# Tuning a minibinder against a plant SKP1-like protein

The target is an SKP1-like protein from a flowering plant, possibly a single domain of it. The site comprises helices and loops toward its C-terminal end, where hydrophobic and charged side chains face a helical minibinder of 80 residues.

Target sequence: MAQNLVGLTEKLSLSSNKIVNRVSDGDSFEIDEAVARESHTIAEMLDAGCAGEIPLQNVTGKILDKVIDYCKTHVEAGLIFEEDEEAKKKLKIWKAEFMRVDLETISELILAANYLNLPGLLDLSCQTLADYIKDKTPEDVREIFNIQNDFTPEEEAAVRKENVWAFE

Starting binder sequence: MSELERIIRRLLERLDPEAVLALIRKMLERRGVDPEVIAEVIRDLERKMESGELKDFKGENLAEVFQFIADELERRRAAQ

This is the structural model for those sequences.
């Protein structure tokens, strides 16, 4: 009995079960199944019996690299003990460094996390974008949402209520 | 058009409605809006989507969403 438990643990640790993901720009990636299953979308495909290569539309190799890195870290982080403040601090530092990327990459991570159903990555990436926006003036944010030239003078008067963004 | 504007437009055009609501919630949270107000604003937007009053978060619908958020925040502040 105990030997079987150790053998199972070692098999999972030594698992070479790989899945292959083909990204939108043509590259293929081999990923441990346990890491890939952090994506609920990929897990559902595997449970449905998809074999061989799983195509990932609209995800580039660069972005998939970041997604895999996130998933690996969070598989390992799943065992952080609640009282282990050092491990929680390390994860917080890791997340900050992980998100030290340009706005284009942040947006690609948001799209990938949504597409692959990775709620933790979606939350982290959306928070990063929200932090970038929070310091912009109401005029800057208003332009983002109101660059359409369809507004009548009456609608333009209503749009100036967007000064609510200046609560802060 | 600035890089921020382009990126936000792209996200709002390509994300499903639930992901757009998640982004809106984060934006309000990081600006310090009261969590109860955030929850009610998001709930009201969800009702509008369920009723068909708000079909998506693109173009004129997006401006309408932010106008609704602005109006709701002002109304709740006045009620306090």
């Amino acid at each position: 009995m105990a030997q079987n438990l150790v053998g199972l643990t070692e098999k999972l640790s030594l698992s070479s079960n790989k899945i292959v993901n083909r990204v939108s720009d043509g590259d293929s990636f081999e990923i441990d199944e346990a890491v890939a299953r952090e994506s609920h979308t990929i897990a559902e495909m595997l449970d449905a019996g998809c074999a061989g290569e799983i195509p990932l539309q609209n995800v580039t190799g660069k972005i998939l690299d970041k997604v895999i890195d996130y998933c690996k870290t969070h598989v390992e982080a799943g065992l952080i003990f609640e009282e282990d403040e050092e491990a929680k601090k390390k994860l917080k530092i890791w997340k900050a460094e992980f998100m030290r990327v340009d706005l284009e990459t942040i947006s690609e991570l948001i799209l990938a996390a949504n597409y692959l159903n990775l709620p933790g990555l979606l939350d982290l990436s959306c928070q990063t974008l929200a932090d970038y926006i929070k310091d912009k003036t109401p005029e800057d944010v208003r332009e983002i949402f109101n660059i359409q030239n369809d507004f009548t003078p009456e609608e333009e008067a209503a749009v100036r209520k967007e000064n609510v963004w200046a609560f802060e | 058009m600035s890089e921020l504007e382009r990126i936000i437009r792209r996200l709002l055009e390509r994300l499903d409605p639930e992901a757009v609501l998640a982004l809106i919630r984060k934006m309000l949270e990081r600006r310090g809006v009261d969590p109860e107000v955030i929850a009610e604003v998001i709930r009201d937007l969800e009702r509008k989507m369920e009723s068909g009053e708000l079909k998506d978060f693109k173009g004129e619908n997006l401006a309408e969403v932010f106008q609704f958020i602005a109006d709701e925040l002002e109304r709740r502040r006045a009620a306090q």

All structures and outcomes here are computed, and none has been confirmed by experiment. Each mutant is made from, and compared with, the reference: the best binder so far.

## 1. Positions 10 and 60

What happens with leucine in place of Arg10 and aspartate in place of Glu60?

Prediction: The pair destabilizes the complex. In helix 1, Arg10 forms salt bridges with target Glu104 and Glu108, whereas leucine only grazes target Leu111 in a shifted pose. Position 60 makes no lasting contact, so the lost charge pairing is the likelier cause.

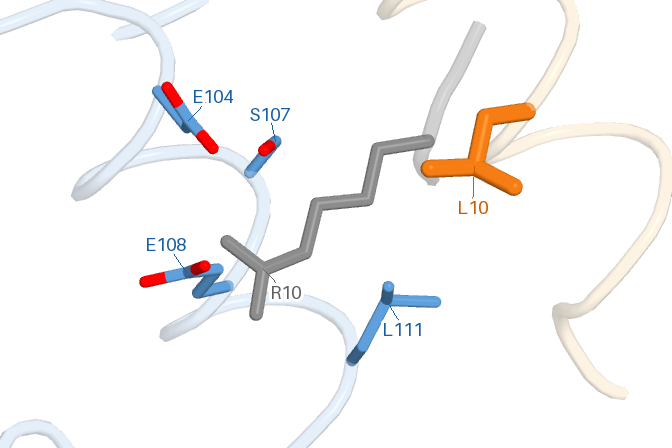
Leucine (orange) in place of Arg10 (gray), with target Glu104, Ser107, Glu108 and Leu111 in blue. Only one of the repeated predictions is pictured each time, with dashes for its possible hydrogen bonds; some don't hold up in repeat predictions, and the text doesn't count them.

## 2. Positions 9 and 30

How does the binder fare with isoleucine in place of Arg9 and tyrosine in place of Arg30?

Prediction: Modelled binding is much weaker. Arg9 only brushes the target, but Arg30 in helix 2 pairs with target Asp131. Neutral tyrosine cannot supply that salt bridge, a plausible cost, although the mutant has no reliable pose to inspect.

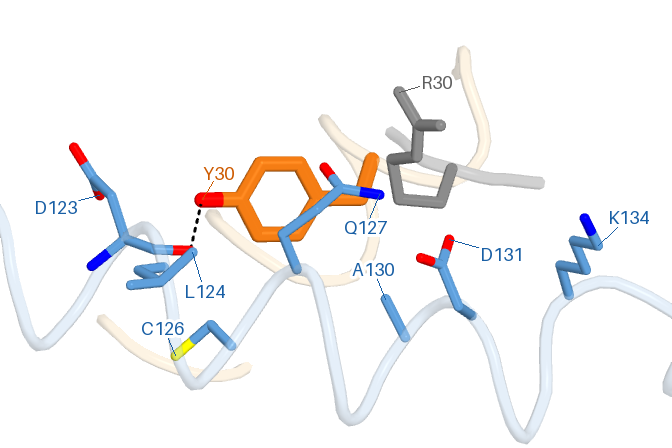
Tyrosine in place of Arg30, with target Ala130, Asp131 and Lys134.

## 3. Positions 7 and 27

What follows from asparagine in place of Ile7 and phenylalanine in place of Met27?

Prediction: The complex is greatly destabilized, and the binder's placement becomes uncertain. In the reference, Ile7 rests on target Leu103, and Met27 on target Ile133 and Phe145. Asparagine may be too polar for the first patch, or phenylalanine too bulky for the second.

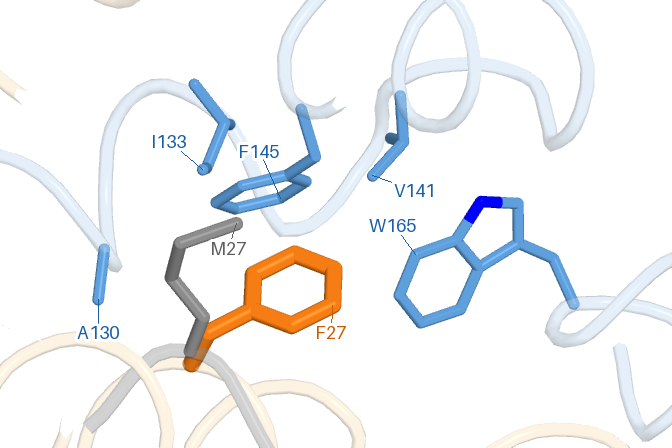
Phenylalanine in place of Met27, with target Ile133, Val141 and Phe145.

## 4. Positions 14 and 37

What about glutamate in place of Arg14 and isoleucine in place of Val37?

Prediction: Computed binding is stronger, and this mutant becomes the reference. Position 14 lies against target Leu111 with either side chain, while position 37 in helix 3 stays off the interface. The pose shifts and binder Arg10 also reaches Leu111, which may help, but neither substitution can be credited alone.

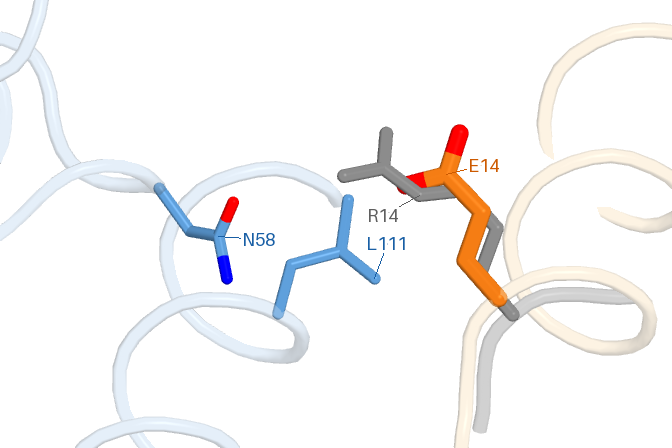
Glutamate in place of Arg14, with target Asn58 and Leu111.

## 5. Positions 14 and 26

What do aspartate in place of Glu14 and arginine in place of Lys26 do?

Prediction: They destabilize the complex despite preserving both charges. The shorter aspartate scarcely reaches target Leu111. Arginine keeps lysine's salt bridge to target Asp123 but loses its hydrogen bond to target Gln127. Side-chain length and shape may therefore matter at either position.

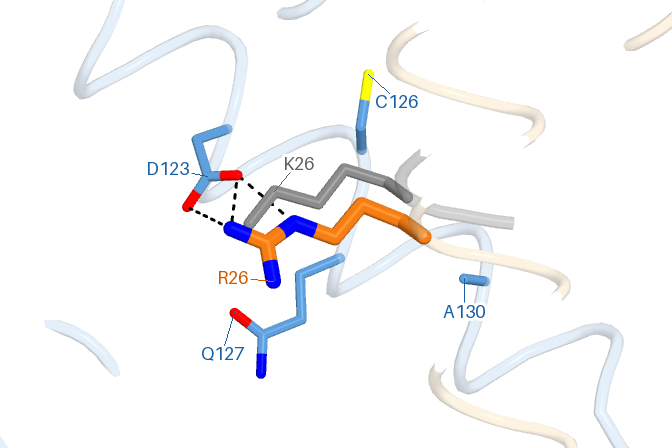
Arginine in place of Lys26, with target Asp123, Cys126 and Gln127.

## 6. Positions 10 and 31

How does the complex respond to phenylalanine in place of Arg10 and glutamate in place of Arg31?

Prediction: Binding is expected to be far weaker. Arg10 pairs with target Glu104, which phenylalanine cannot do. Arg31 lies against target Lys134, where glutamate might seem suitable, but without a dependable pose its role is unclear.

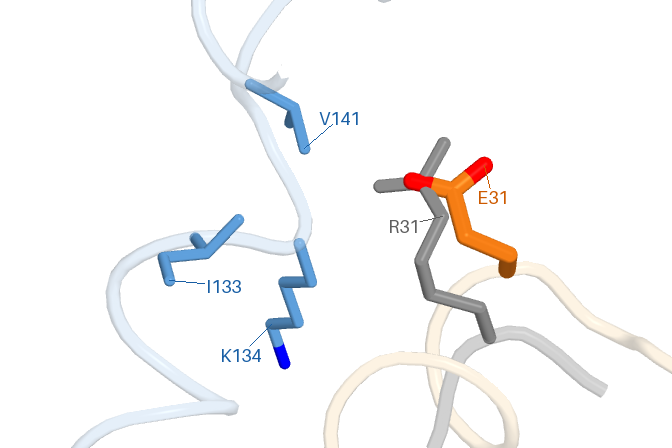
Glutamate in place of Arg31, with target Ile133, Lys134 and Val141.

## 7. Positions 4 and 8

What comes of isoleucine in place of Leu4 and leucine in place of Ile8?

Prediction: The exchange stabilizes the complex, and both substitutions are carried forward. These helix 1 residues keep touching target Ile133 but lose other contacts, including target Ile144. Their altered branching may fit better, though the contacts do not explain the gain.

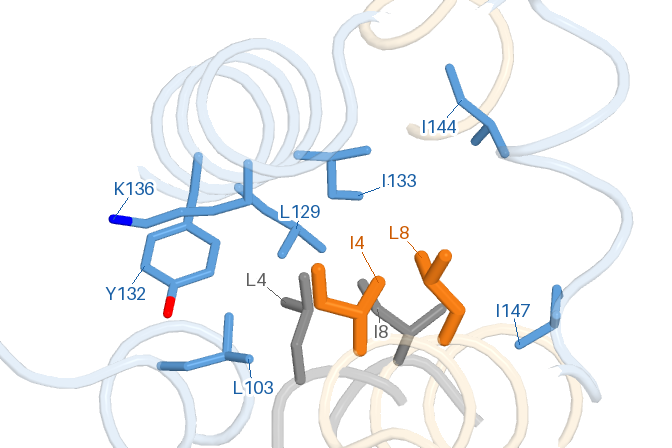
Isoleucine in place of Leu4 and leucine in place of Ile8, with target Tyr132, Ile133 and Ile144.

## 8. Positions 2 and 3

Near the binder's N-terminus, what is the effect of histidine in place of Ser2 and valine in place of Glu3?

Prediction: Modelled binding weakens. Glu3 touches target Leu103 and sits near the like charge of target Glu104. Valine removes that possible repulsion but hardly meets either residue, while position 2 stays free. Lost packing may outweigh any electrostatic relief.

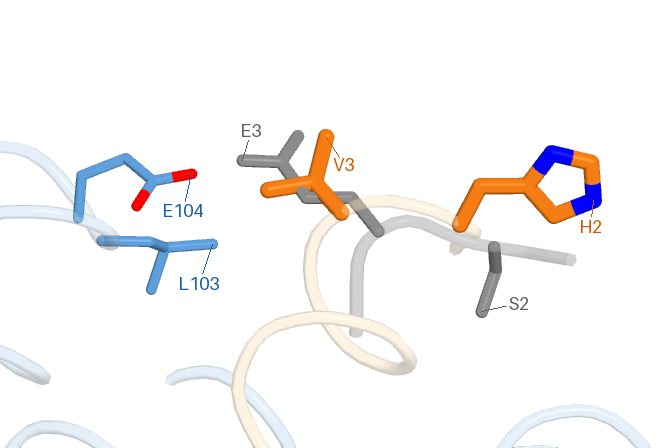
Valine in place of Glu3 and histidine in place of Ser2, with target Leu103 and Glu104 and the old binder overlaid on the new pose.

## 9. Positions 8 and 67

What changes with isoleucine in place of Leu8 and lysine in place of Gln67?

Prediction: The complex is destabilized. Position 8 trades target Ile133 for Leu129 and Ile144, and binder Leu23 and Ala70 lose target Leu129 and Arg142, respectively. Position 67 has no steady contact, which suggests, without proving, that leucine suits position 8 better.

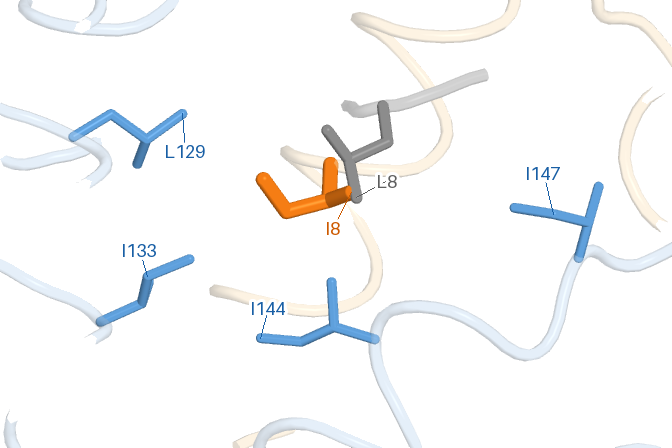
Isoleucine in place of Leu8, with target Leu129, Ile133 and Ile144.

## 10. Positions 15 and 31

What results from serine in place of Leu15 and glutamate in place of Arg31?

Prediction: Computed binding is much weaker. From the loop after helix 1, Leu15 covers target Ile110, Leu111 and Asn114, a patch that small, polar serine largely vacates. Glutamate cannot donate the hydrogen bonds Arg31 now makes to the backbone of target Thr137 and Glu139. Both losses probably contribute.

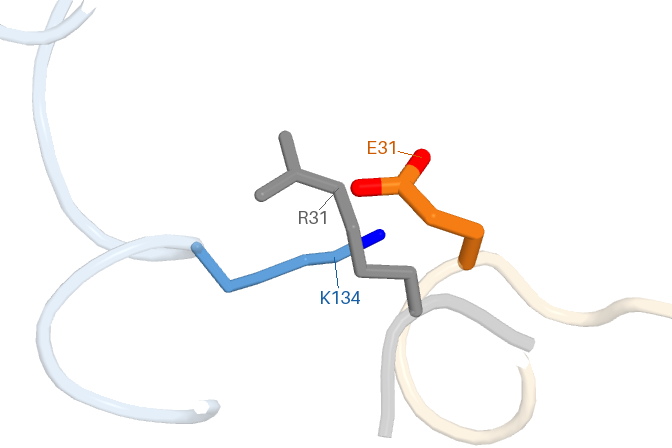
Glutamate in place of Arg31, with target Lys134 and the old binder overlaid on the new pose.

## 11. Positions 11 and 66

How do tryptophan in place of Leu11 and isoleucine in place of Phe66 perform?

Prediction: They severely destabilize the complex, leaving no trustworthy pose. Leu11 nestles among target Ser107, Ile110 and Leu111, where tryptophan may not fit. In helix 4, Phe66 meets target Phe145 and Ile147, so losing its aromatic ring could also hurt.

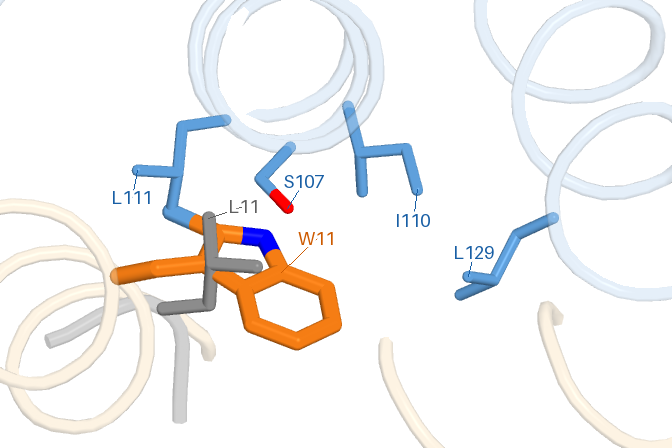
Tryptophan in place of Leu11, with target Ser107, Ile110 and Leu111.

## 12. Positions 23 and 67

What if the binder carries tyrosine in place of Leu23 and lysine in place of Gln67?

Prediction: Far weaker binding is expected, with an uncertain pose. Leu23 sits against target Cys126 and Leu129, a nonpolar spot that may not accommodate a larger ring bearing a hydroxyl. Lys67 also appears in mutant 9, so it cannot be assumed harmless.

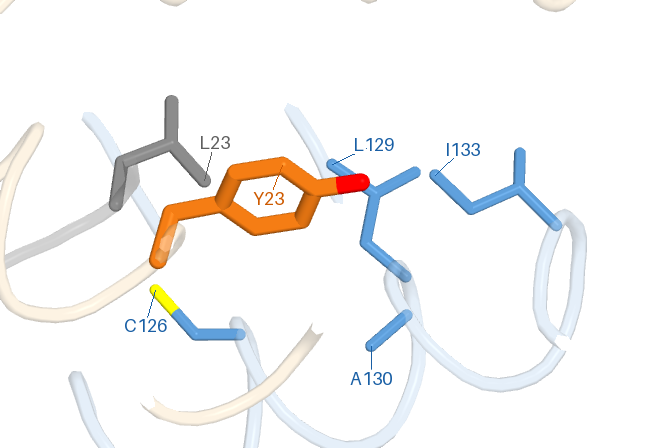
Tyrosine in place of Leu23, with target Cys126, Leu129 and Ile133.

## 13. Positions 5 and 31

Where do leucine in place of Glu5 and tyrosine in place of Arg31 lead?

Prediction: Together they destabilize the complex. Leucine gains a contact with target Ile144, and tyrosine leans on target Val141, but arginine's hydrogen bonds to the target backbone disappear. The added hydrophobic packing apparently fails to compensate.

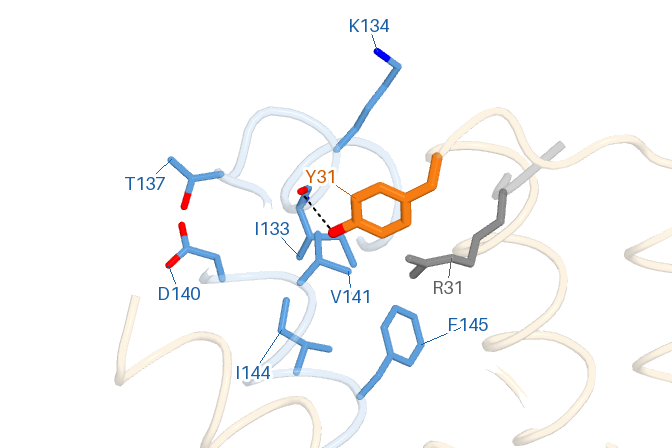
Tyrosine in place of Arg31, with target Thr137, Val141 and Ile144.

## 14. Positions 22 and 64

What happens with leucine in place of Ala22 and glutamine in place of Glu64?

Prediction: Modelled binding is stronger, making this the new reference. Leucine extends from helix 2 to target Leu122, which alanine does not reach, and binder Asp16 gains a backbone hydrogen bond with target Asn114. Position 64 remains off the interface, so leucine is the likelier contributor, though it is not tested alone.

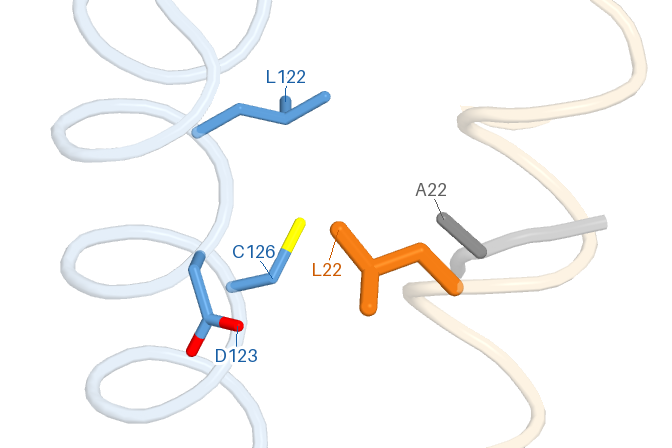
Leucine in place of Ala22, with target Leu122, Asp123 and Cys126.

## 15. Positions 15 and 31

What does alanine in place of both Leu15 and Arg31 do?

Prediction: It greatly destabilizes the complex. Ala15 loses target Ile110 and only skims Leu111 and Asn114. Ala31 gives up hydrogen bonds to target Thr137, Pro138 and Glu139, along with packing against Val141. Methyl groups seem too short here, although the two effects cannot be separated.

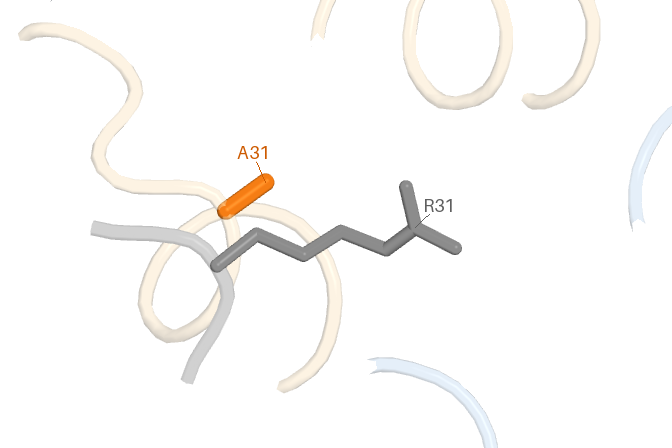
Alanine in place of Arg31, with the old binder overlaid on the new pose and no target residues drawn.

## 16. Positions 7 and 30

How does the binder fare with glutamate in place of Ile7 and leucine in place of Arg30?

Prediction: Computed binding is far weaker. Glutamate gains a hydrogen bond to target Ser107 but puts a charge against hydrophobic target Leu103. Leucine still touches target Ala130 and Asp131, without arginine's salt bridge. Either mismatch could explain the drop.

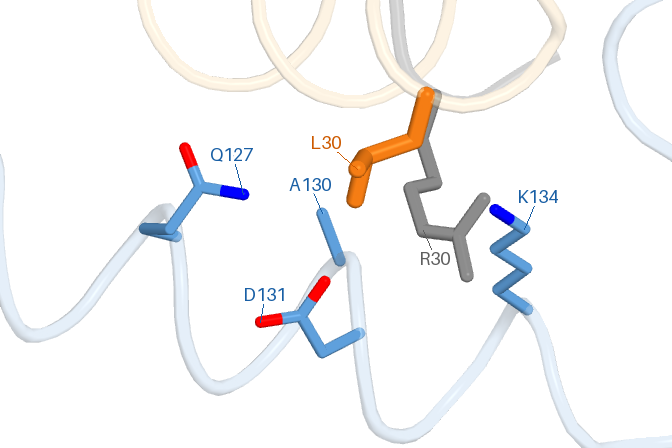
Leucine in place of Arg30, with target Ala130, Asp131 and Lys134 and the old binder overlaid on the new pose.

## The resulting design

Mutant 14 is the best overall, with much stronger predicted binding than the start and a confidently modelled interface. It carries Ile4, Leu8, Glu14, Leu22, Ile37 and Gln64.

Final binder sequence: MSEIERILRRLLEELDPEAVLLLIRKMLERRGVDPEIIAEVIRDLERKMESGELKDFKGENLAQVFQFIADELERRRAAQ

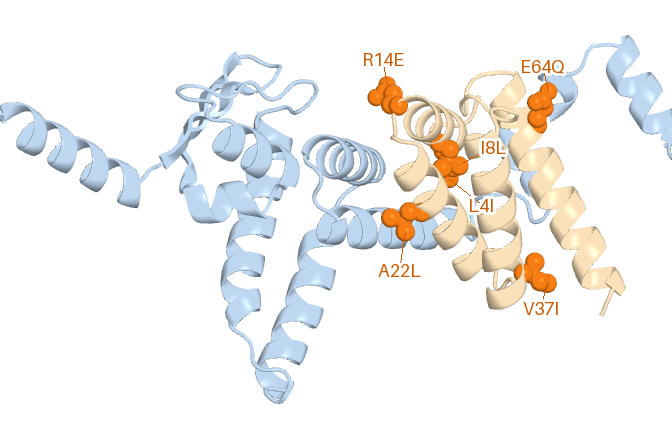
The final complex, with the target pale blue, the binder pale orange and side chains that differ from the start as orange spheres.

## What this target wants from a binder

Because substitutions come in pairs, preferences at single positions are inferences. The predictions favor a core of medium-sized nonpolar side chains: binder Ile7 on target Leu103, binder Ile4, Leu8 and Met27 on target Ile133, and binder Leu11 and Leu15 on target Ile110 and Leu111. Leucines at binder positions 22 and 23 extend this core to target Leu122, Cys126 and Leu129, while binder Phe66 meets target Phe145.

Around the core, they favor long, positively charged side chains. Binder Arg10 pairs with target Glu104 and Glu108, Lys26 with target Asp123, and Arg30 with target Asp131, while binder Arg31 donates hydrogen bonds to the target loop from Thr137 to Glu139.

The predictions disfavor designs that give up those arginines, put polar residues at binder position 7, shorten Leu15, or introduce aromatic rings at positions 11, 23 or 27.